# Nanobody variants against a Phycisphaerae DUF1476 domain-containing protein

Target sequence: MSGFSKREDAFENKFAFDAEKRFKVEARRNKLLAQWFGDRAKMSADQIAQYAAELIQHDLKKPGDDDVLKKLAADLKARGVTVSETEVRAEMSRCVQIASEQTANEG

Starting nanobody (numbered sequentially along the chain): QVQLQESGGGLVQAGGSLTLSCAVSGLTSIINGVGWFRQAPGKEREFVAAIRYSGGRTYYTDSVKGRFTISRDNAKNTVFLQMNSLKPEDTAVYYCAANLLKLDDLFYISELYQYWGQGTQVTVSS

All structures here are predictions, and every binding outcome is computed from them rather than measured.

## p.Arg57Lys

The p.Arg57Lys change is computed to be neutral, so the starting design remains the current lead. Neither side chain at this CDR2 position holds a steady contact with the target, and the exchange preserves the positive charge.

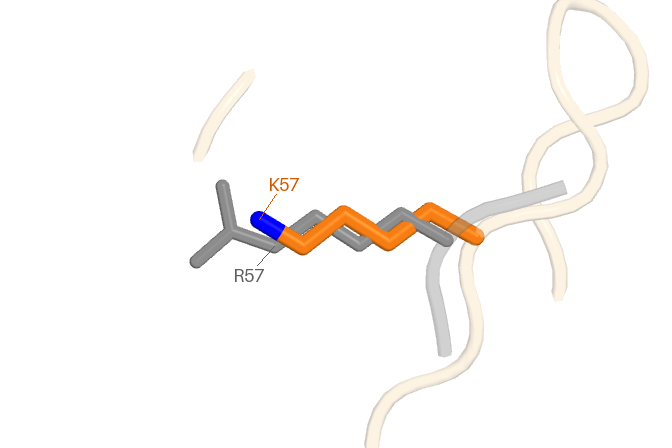
Binder p.Arg57Lys, with the old side chain gray and the new one orange; target residues, blue in the close-ups, are too distant to appear here. Throughout, dashed lines are the polar contacts of just the one model drawn; the discussion ignores those that don't recur across predictions.

## p.Leu112Gln and p.Tyr115Val

Together, p.Leu112Gln and p.Tyr115Val are computed to be strongly unfavorable. In the current lead's CDR3, Leu112 rests against target Phe23 and Ile56, while Tyr115 hydrogen-bonds to target Asp46 and lies against Ala49. The mutant cannot be placed reliably. Glutamine brings a polar amide to a hydrophobic patch and valine lacks the hydroxyl, so either could be responsible.

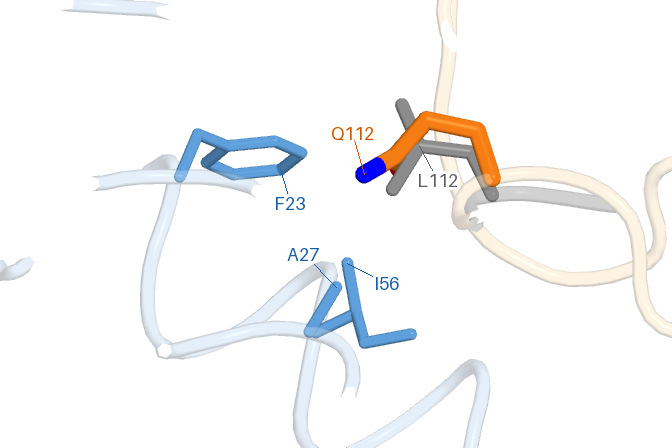
Binder p.Leu112Gln, overlaid on the earlier pose, with target Phe23, Ala27 and Ile56.

## p.Lys102Asn

For p.Lys102Asn in CDR3, the computed effect is negligible, and the change is not kept. The backbone hydrogen bond between Lys102 and target Gln57 disappears, while binder Leu106 gains contact with target Leu60. Either the bond contributes little or the new contact offsets its loss.

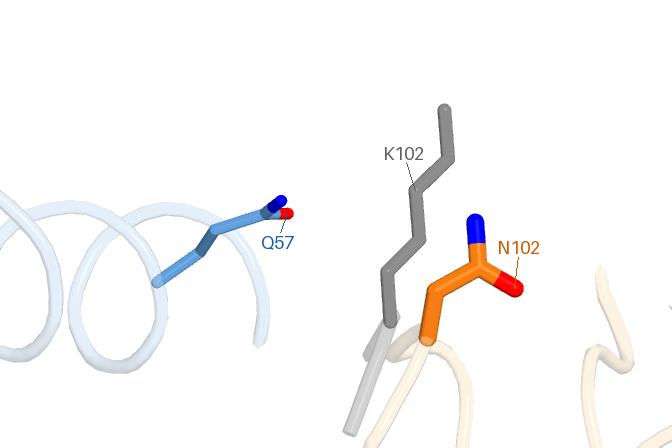
Binder p.Lys102Asn with target Gln57.

## p.Leu101Tyr, p.Glu111Arg and p.Tyr115Arg

Combining p.Leu101Tyr, p.Glu111Arg and p.Tyr115Arg in CDR3 is computed to be highly unfavorable. In the current lead, Leu101 meets target Ala53, Ile56 and Gln57, and Glu111 forms a salt bridge with target Arg28. The mutant has no dependable pose. Arginine at 111 would face a basic stretch containing target Lys24, Arg28 and Lys31, making repulsion plausible, but the enlargement of Leu101 and the loss of Tyr115 may also matter.

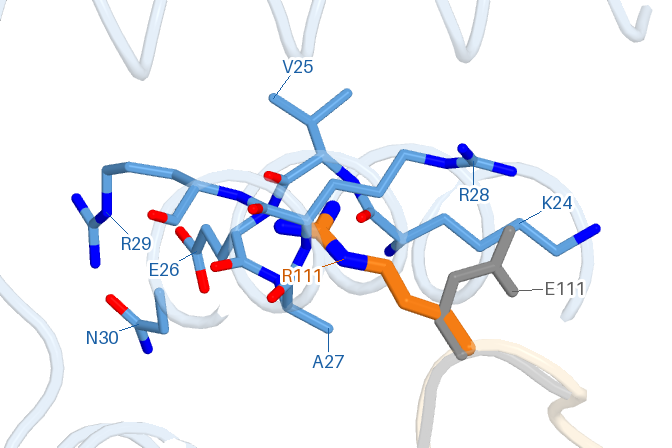
Binder p.Glu111Arg, overlaid on the earlier pose, with the target segment from Lys24 to Asn30, including Arg28.

## p.Leu101Tyr and p.Leu106Val

The pair p.Leu101Tyr and p.Leu106Val is computed to be very unfavorable. The binding position becomes uncertain, leaving no trustworthy contacts to compare. Tyrosine may be too bulky for the site of Leu101 against the target helix, and valine may be too short to reach target Phe23 as Leu106 does.

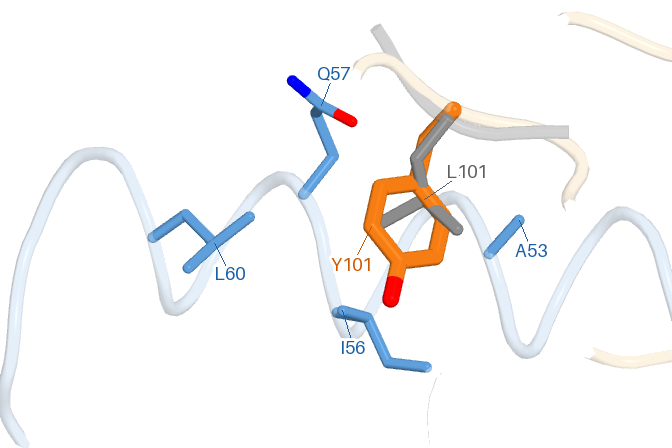
Binder p.Leu101Tyr with target Ala53, Ile56, Gln57 and Leu60.

## p.Asn99Ser, p.Leu106Lys and p.Ser110Glu

The CDR3 changes p.Asn99Ser, p.Leu106Lys and p.Ser110Glu are computed to be favorable, and this mutant becomes the current lead. Lys106 keeps the contact with target Phe23 and adds Leu60, probably through its long aliphatic stem. Binder Glu111 also gains contact with target Ala27. Position 99 stays off the interface, and Glu110, like the serine before it, only grazes target Lys31, although its charge could complement that lysine. No single change can be credited.

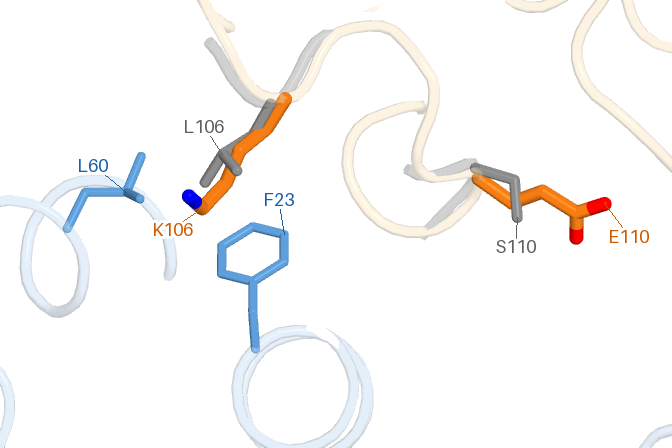
Binder p.Leu106Lys and p.Ser110Glu with target Phe23 and Leu60.

## p.Asp105Gly, p.Lys106Leu and p.Phe107Leu

With p.Asp105Gly, p.Lys106Leu and p.Phe107Leu, the computed result is unfavorable. Leu106 touches target Leu60 but lets go of Phe23, and binder Gln1 loses its packing against target Asp46. Contacts gained from binder Lys102 to target Gln57 and from binder Leu103 to target Leu60 apparently do not compensate. Positions 105 and 107 have no steady target contact before or after, so any effect there may act through CDR3 shape.

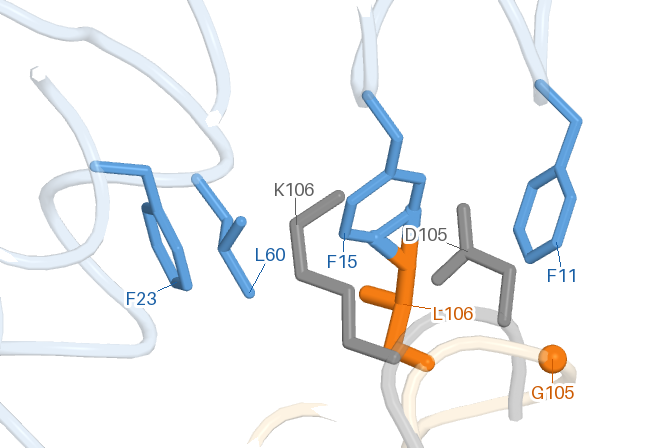
Binder p.Lys106Leu and p.Asp105Gly with target Phe11, Phe15, Phe23 and Leu60.

## p.Tyr108Leu, p.Ile109Leu and p.Gln114Glu

A mutant carrying p.Tyr108Leu, p.Ile109Leu and p.Gln114Glu in CDR3 is computed to be unfavorable. Leu108 loses the tyrosine's contact with target Glu20, whereas Leu109 preserves the isoleucine's contacts with target Glu20, Phe23 and Lys24. Gln114 only skims target Ala49, Ala53 and Ile56, and Glu114 settles against Ala49. The missing ring and a charge beside this nonpolar surface are both plausible costs.

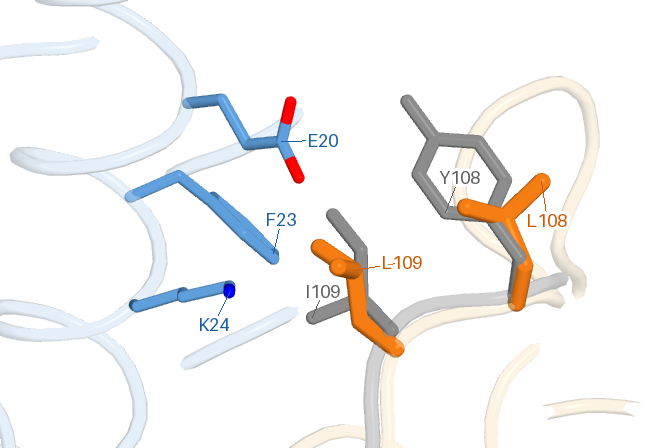
Binder p.Ile109Leu and p.Tyr108Leu with target Glu20, Phe23 and Lys24.

## p.Leu100Ile and p.Tyr108Ser

Introducing p.Leu100Ile and p.Tyr108Ser is computed to be sharply unfavorable. CDR3 residue Leu100 normally lies along target Ala49, Gln50 and Ala53, but this mutant yields no credible arrangement. Isoleucine branches closer to the backbone and may fit that surface poorly, while serine removes the ring that meets target Glu20.

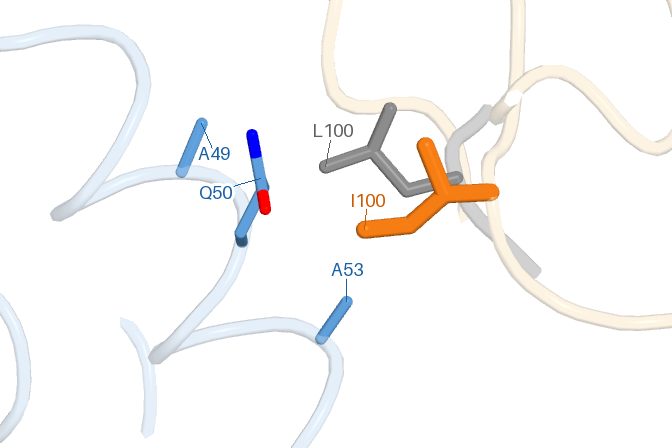
Binder p.Leu100Ile with target Ala49, Gln50 and Ala53.

## p.Leu27Tyr, p.Ile109Pro and p.Tyr115Ser

The combination of p.Leu27Tyr, p.Ile109Pro and p.Tyr115Ser is computed to be strongly unfavorable. Leu27, in CDR1, only brushes target Asp46 and Gln50 in the current lead, whereas Ile109 and Tyr115 make firm contacts. The mutant's placement is unresolved. Proline could distort the loop beside target Phe23, and serine is probably too short to replace Tyr115 at target Asp46.

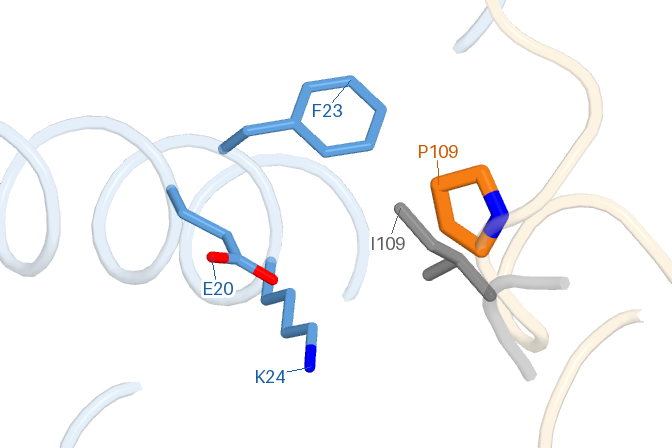
Binder p.Ile109Pro with target Glu20, Phe23 and Lys24.

## p.Leu27Ile, p.Tyr108Trp and p.Tyr115Arg

For p.Leu27Ile, p.Tyr108Trp and p.Tyr115Arg together, the computed outcome is very unfavorable. No reliable complex emerges. Tryptophan adds bulk beside target Glu20, and arginine removes the ring that rests on target Ala49. Arg115 could in principle pair with target Asp46, but that possibility does not rescue this combination.

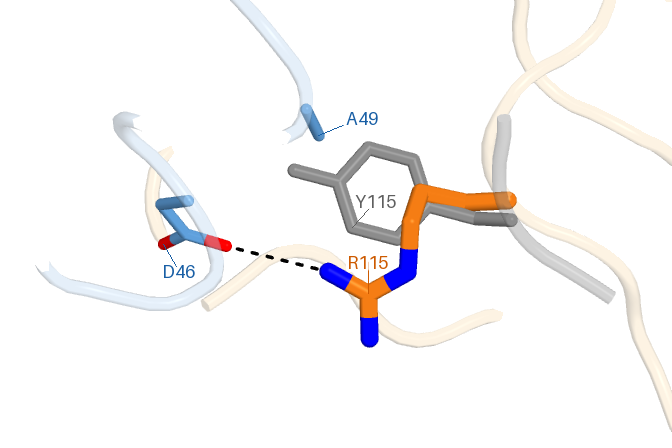
Binder p.Tyr115Arg with target Asp46 and Ala49.

## p.Leu27Asn and p.Tyr115His

Pairing p.Leu27Asn with p.Tyr115His is computed to be highly unfavorable. Asn27 drifts out of steady contact, and His115 loses the hydrogen bond to target Asp46, only grazing that residue and Ala49. Binder Leu112 gains target Ile56, but binder Ile109 loses target Glu20. The shorter histidine appears unable to match tyrosine's reach, although the CDR1 change may share the cost.

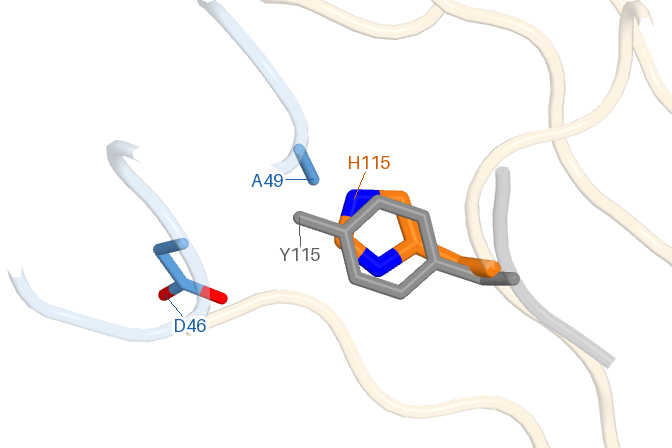
Binder p.Tyr115His with target Asp46 and Ala49.

## p.Ile30His and p.Leu100Met

The changes p.Ile30His and p.Leu100Met are computed to be markedly unfavorable. In CDR1, His30 keeps only a faint version of the isoleucine's contact with target Gln50, while Met100 retains the leucine's partners. Binder Gln1 and Val2 release target Asp46, and binder Ile109 releases target Glu20. New contacts form from binder Glu44, Tyr108 and Gln114 to target Glu106, Glu20 and Ala53, respectively. This pattern suggests a shifted nanobody with a weaker predicted hold around target Asp46 and Gln50.

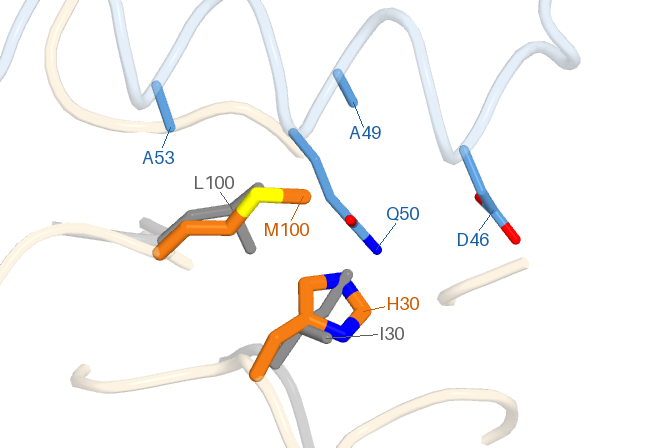
Binder p.Leu100Met and p.Ile30His with target Asp46, Ala49, Gln50 and Ala53.

## p.Ile109Leu and p.Leu112Val

Together, p.Ile109Leu and p.Leu112Val are computed to be favorable, and both enter the current lead. Leu109 keeps target Glu20, Phe23 and Lys24, while Val112 sits against Phe23, which Leu112 only brushed in the preceding lead. Binder Tyr108 gains a hydrogen bond to target Glu20, and binder Lys102 regains its backbone bond to target Gln57. The smaller valine may let the loop settle closer, though its effect is not isolated.

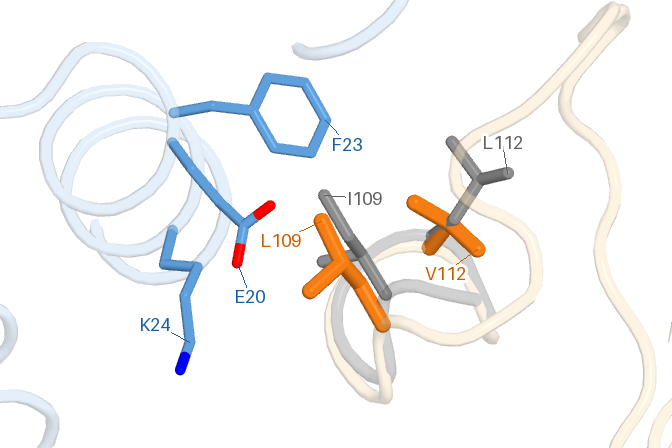
Binder p.Ile109Leu and p.Leu112Val with target Glu20, Phe23 and Lys24.

## p.Phe107Leu, p.Tyr108His and p.Leu109Ile

The set p.Phe107Leu, p.Tyr108His and p.Leu109Ile is computed to be essentially neutral and is not carried forward. Position 107 remains off the interface, and Ile109 contacts the same target residues as leucine. His108 loses the hydrogen bond to target Glu20 and makes only glancing contact, which suggests that this bond is dispensable here.

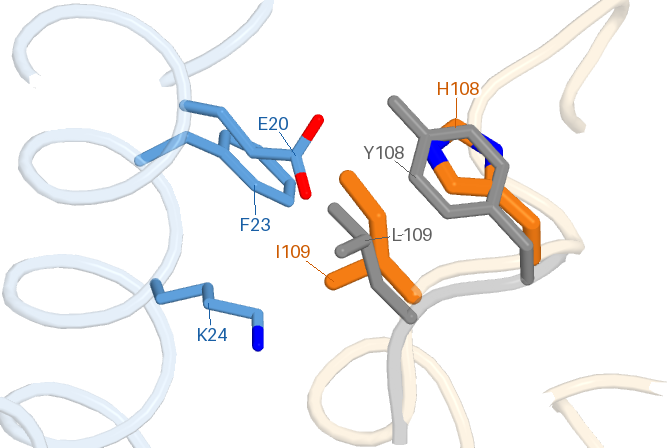
Binder p.Leu109Ile and p.Tyr108His with target Glu20, Phe23 and Lys24.

## p.Gln114Phe

On its own, p.Gln114Phe is computed to be favorable, and the mutant becomes the current lead. Gln114 contacts target Ala49 and Ala53; phenylalanine keeps these and extends to Lys31, Ala52 and Ile56. The ring likely fills a largely nonpolar space between target helices, bordered by the lysine's aliphatic stem. The gain comes despite binder Lys106 losing target Leu60.

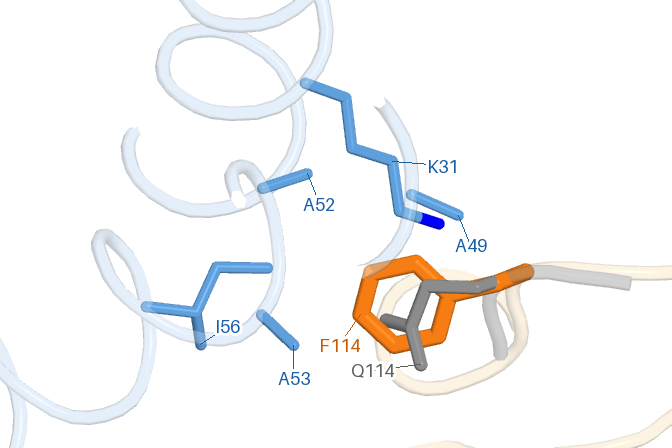
Binder p.Gln114Phe with target Lys31, Ala49, Ala52, Ala53 and Ile56.

## p.Leu100Gly, p.Tyr108Lys and p.Tyr113Leu

Applying p.Leu100Gly, p.Tyr108Lys and p.Tyr113Leu in CDR3 is computed to be strongly unfavorable. The prediction offers no dependable binding position. Glycine removes the side chain covering target Ala49, Gln50 and Ala53, and lysine replaces the ring at target Glu20. Tyr113 makes a backbone hydrogen bond with target Lys31, which leucine could in principle keep, so its role is unclear.

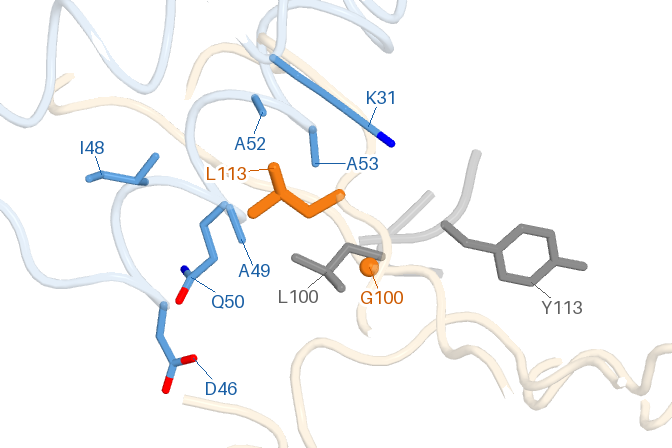
Binder p.Leu100Gly and p.Tyr113Leu, overlaid on the earlier pose, with target residues including Lys31, Asp46, Ala49, Gln50 and Ala53.

## p.Lys102Asn, p.Lys106Leu and p.Phe114Leu

With p.Lys102Asn, p.Lys106Leu and p.Phe114Leu, the mutant is computed to be unfavorable. Asn102 again loses target Gln57, while Leu106 keeps target Phe23 and adds Leu60. Leu114 retains target Lys31, Ala49 and Ala53 but no longer reaches Ala52 or Ile56. Because p.Lys102Asn alone is neutral in the starting design, poorer filling at 114 is a plausible cause, although losing Lys106 may contribute.

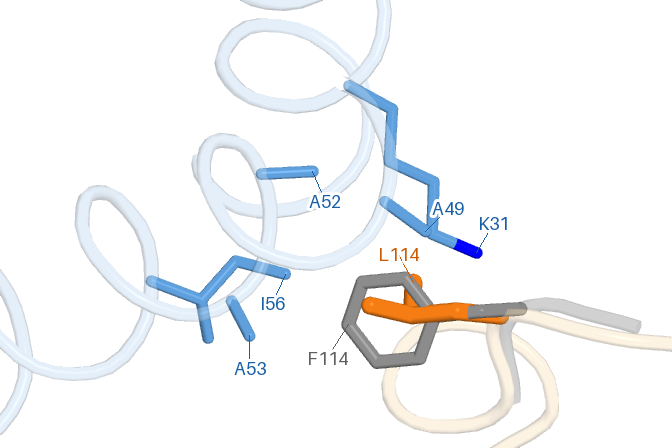
Binder p.Phe114Leu with target Lys31, Ala49, Ala52, Ala53 and Ile56.

## Final design and target preferences

The best design carries p.Asn99Ser, p.Leu106Lys, p.Ile109Leu, p.Ser110Glu, p.Leu112Val and p.Gln114Phe. It is computed to be far more favorable than the starting nanobody, and its interface is predicted with confidence.

Final sequence: QVQLQESGGGLVQAGGSLTLSCAVSGLTSIINGVGWFRQAPGKEREFVAAIRYSGGRTYYTDSVKGRFTISRDNAKNTVFLQMNSLKPEDTAVYYCAASLLKLDDKFYLEEVYFYWGQGTQVTVSS

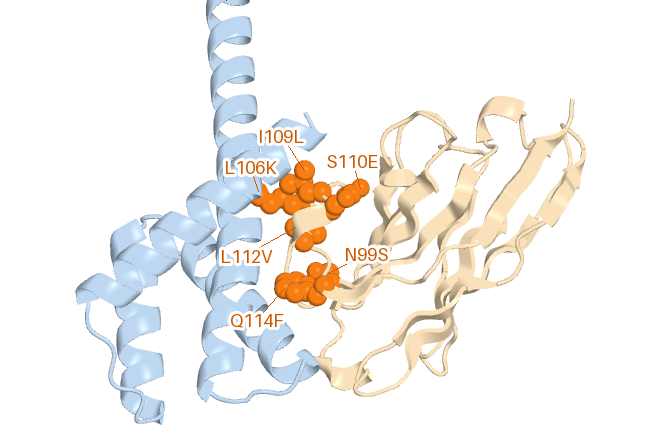
The final complex, with the target pale blue, the binder pale orange and side chains that differ from the start shown as orange spheres.

The predictions favor a CDR3 that covers the target's nonpolar helical surface with closely fitted side chains. The clearest preference is for phenylalanine at binder position 114, reaching target Ala52 and Ile56. Leucines at 100 and 101 cover the target from Ala49 to Gln57. Around target Phe23, the favored binder residues are lysine at 106, leucine or isoleucine at 109 and a compact valine at 112.

Polar contacts flank this surface. The favored designs keep binder Glu111 paired with target Arg28, despite nearby target Glu106, and binder Tyr115 bonded to target Asp46. Binder Gln1 and Val2 also hold target Asp46, and binder Ile30 meets target Gln50. Beside target Glu20, position 108 accommodates tyrosine or histidine, while binder positions 57 and 102 tolerate the single changes tested.

The predictions argue against replacing binder Leu100, Leu101 or Tyr115, reversing the charge at 111, placing proline at 109 or putting glutamine at 112. Every such mutant is computed to be strongly unfavorable, but each carries other changes, so these cautions remain inferences about individual positions.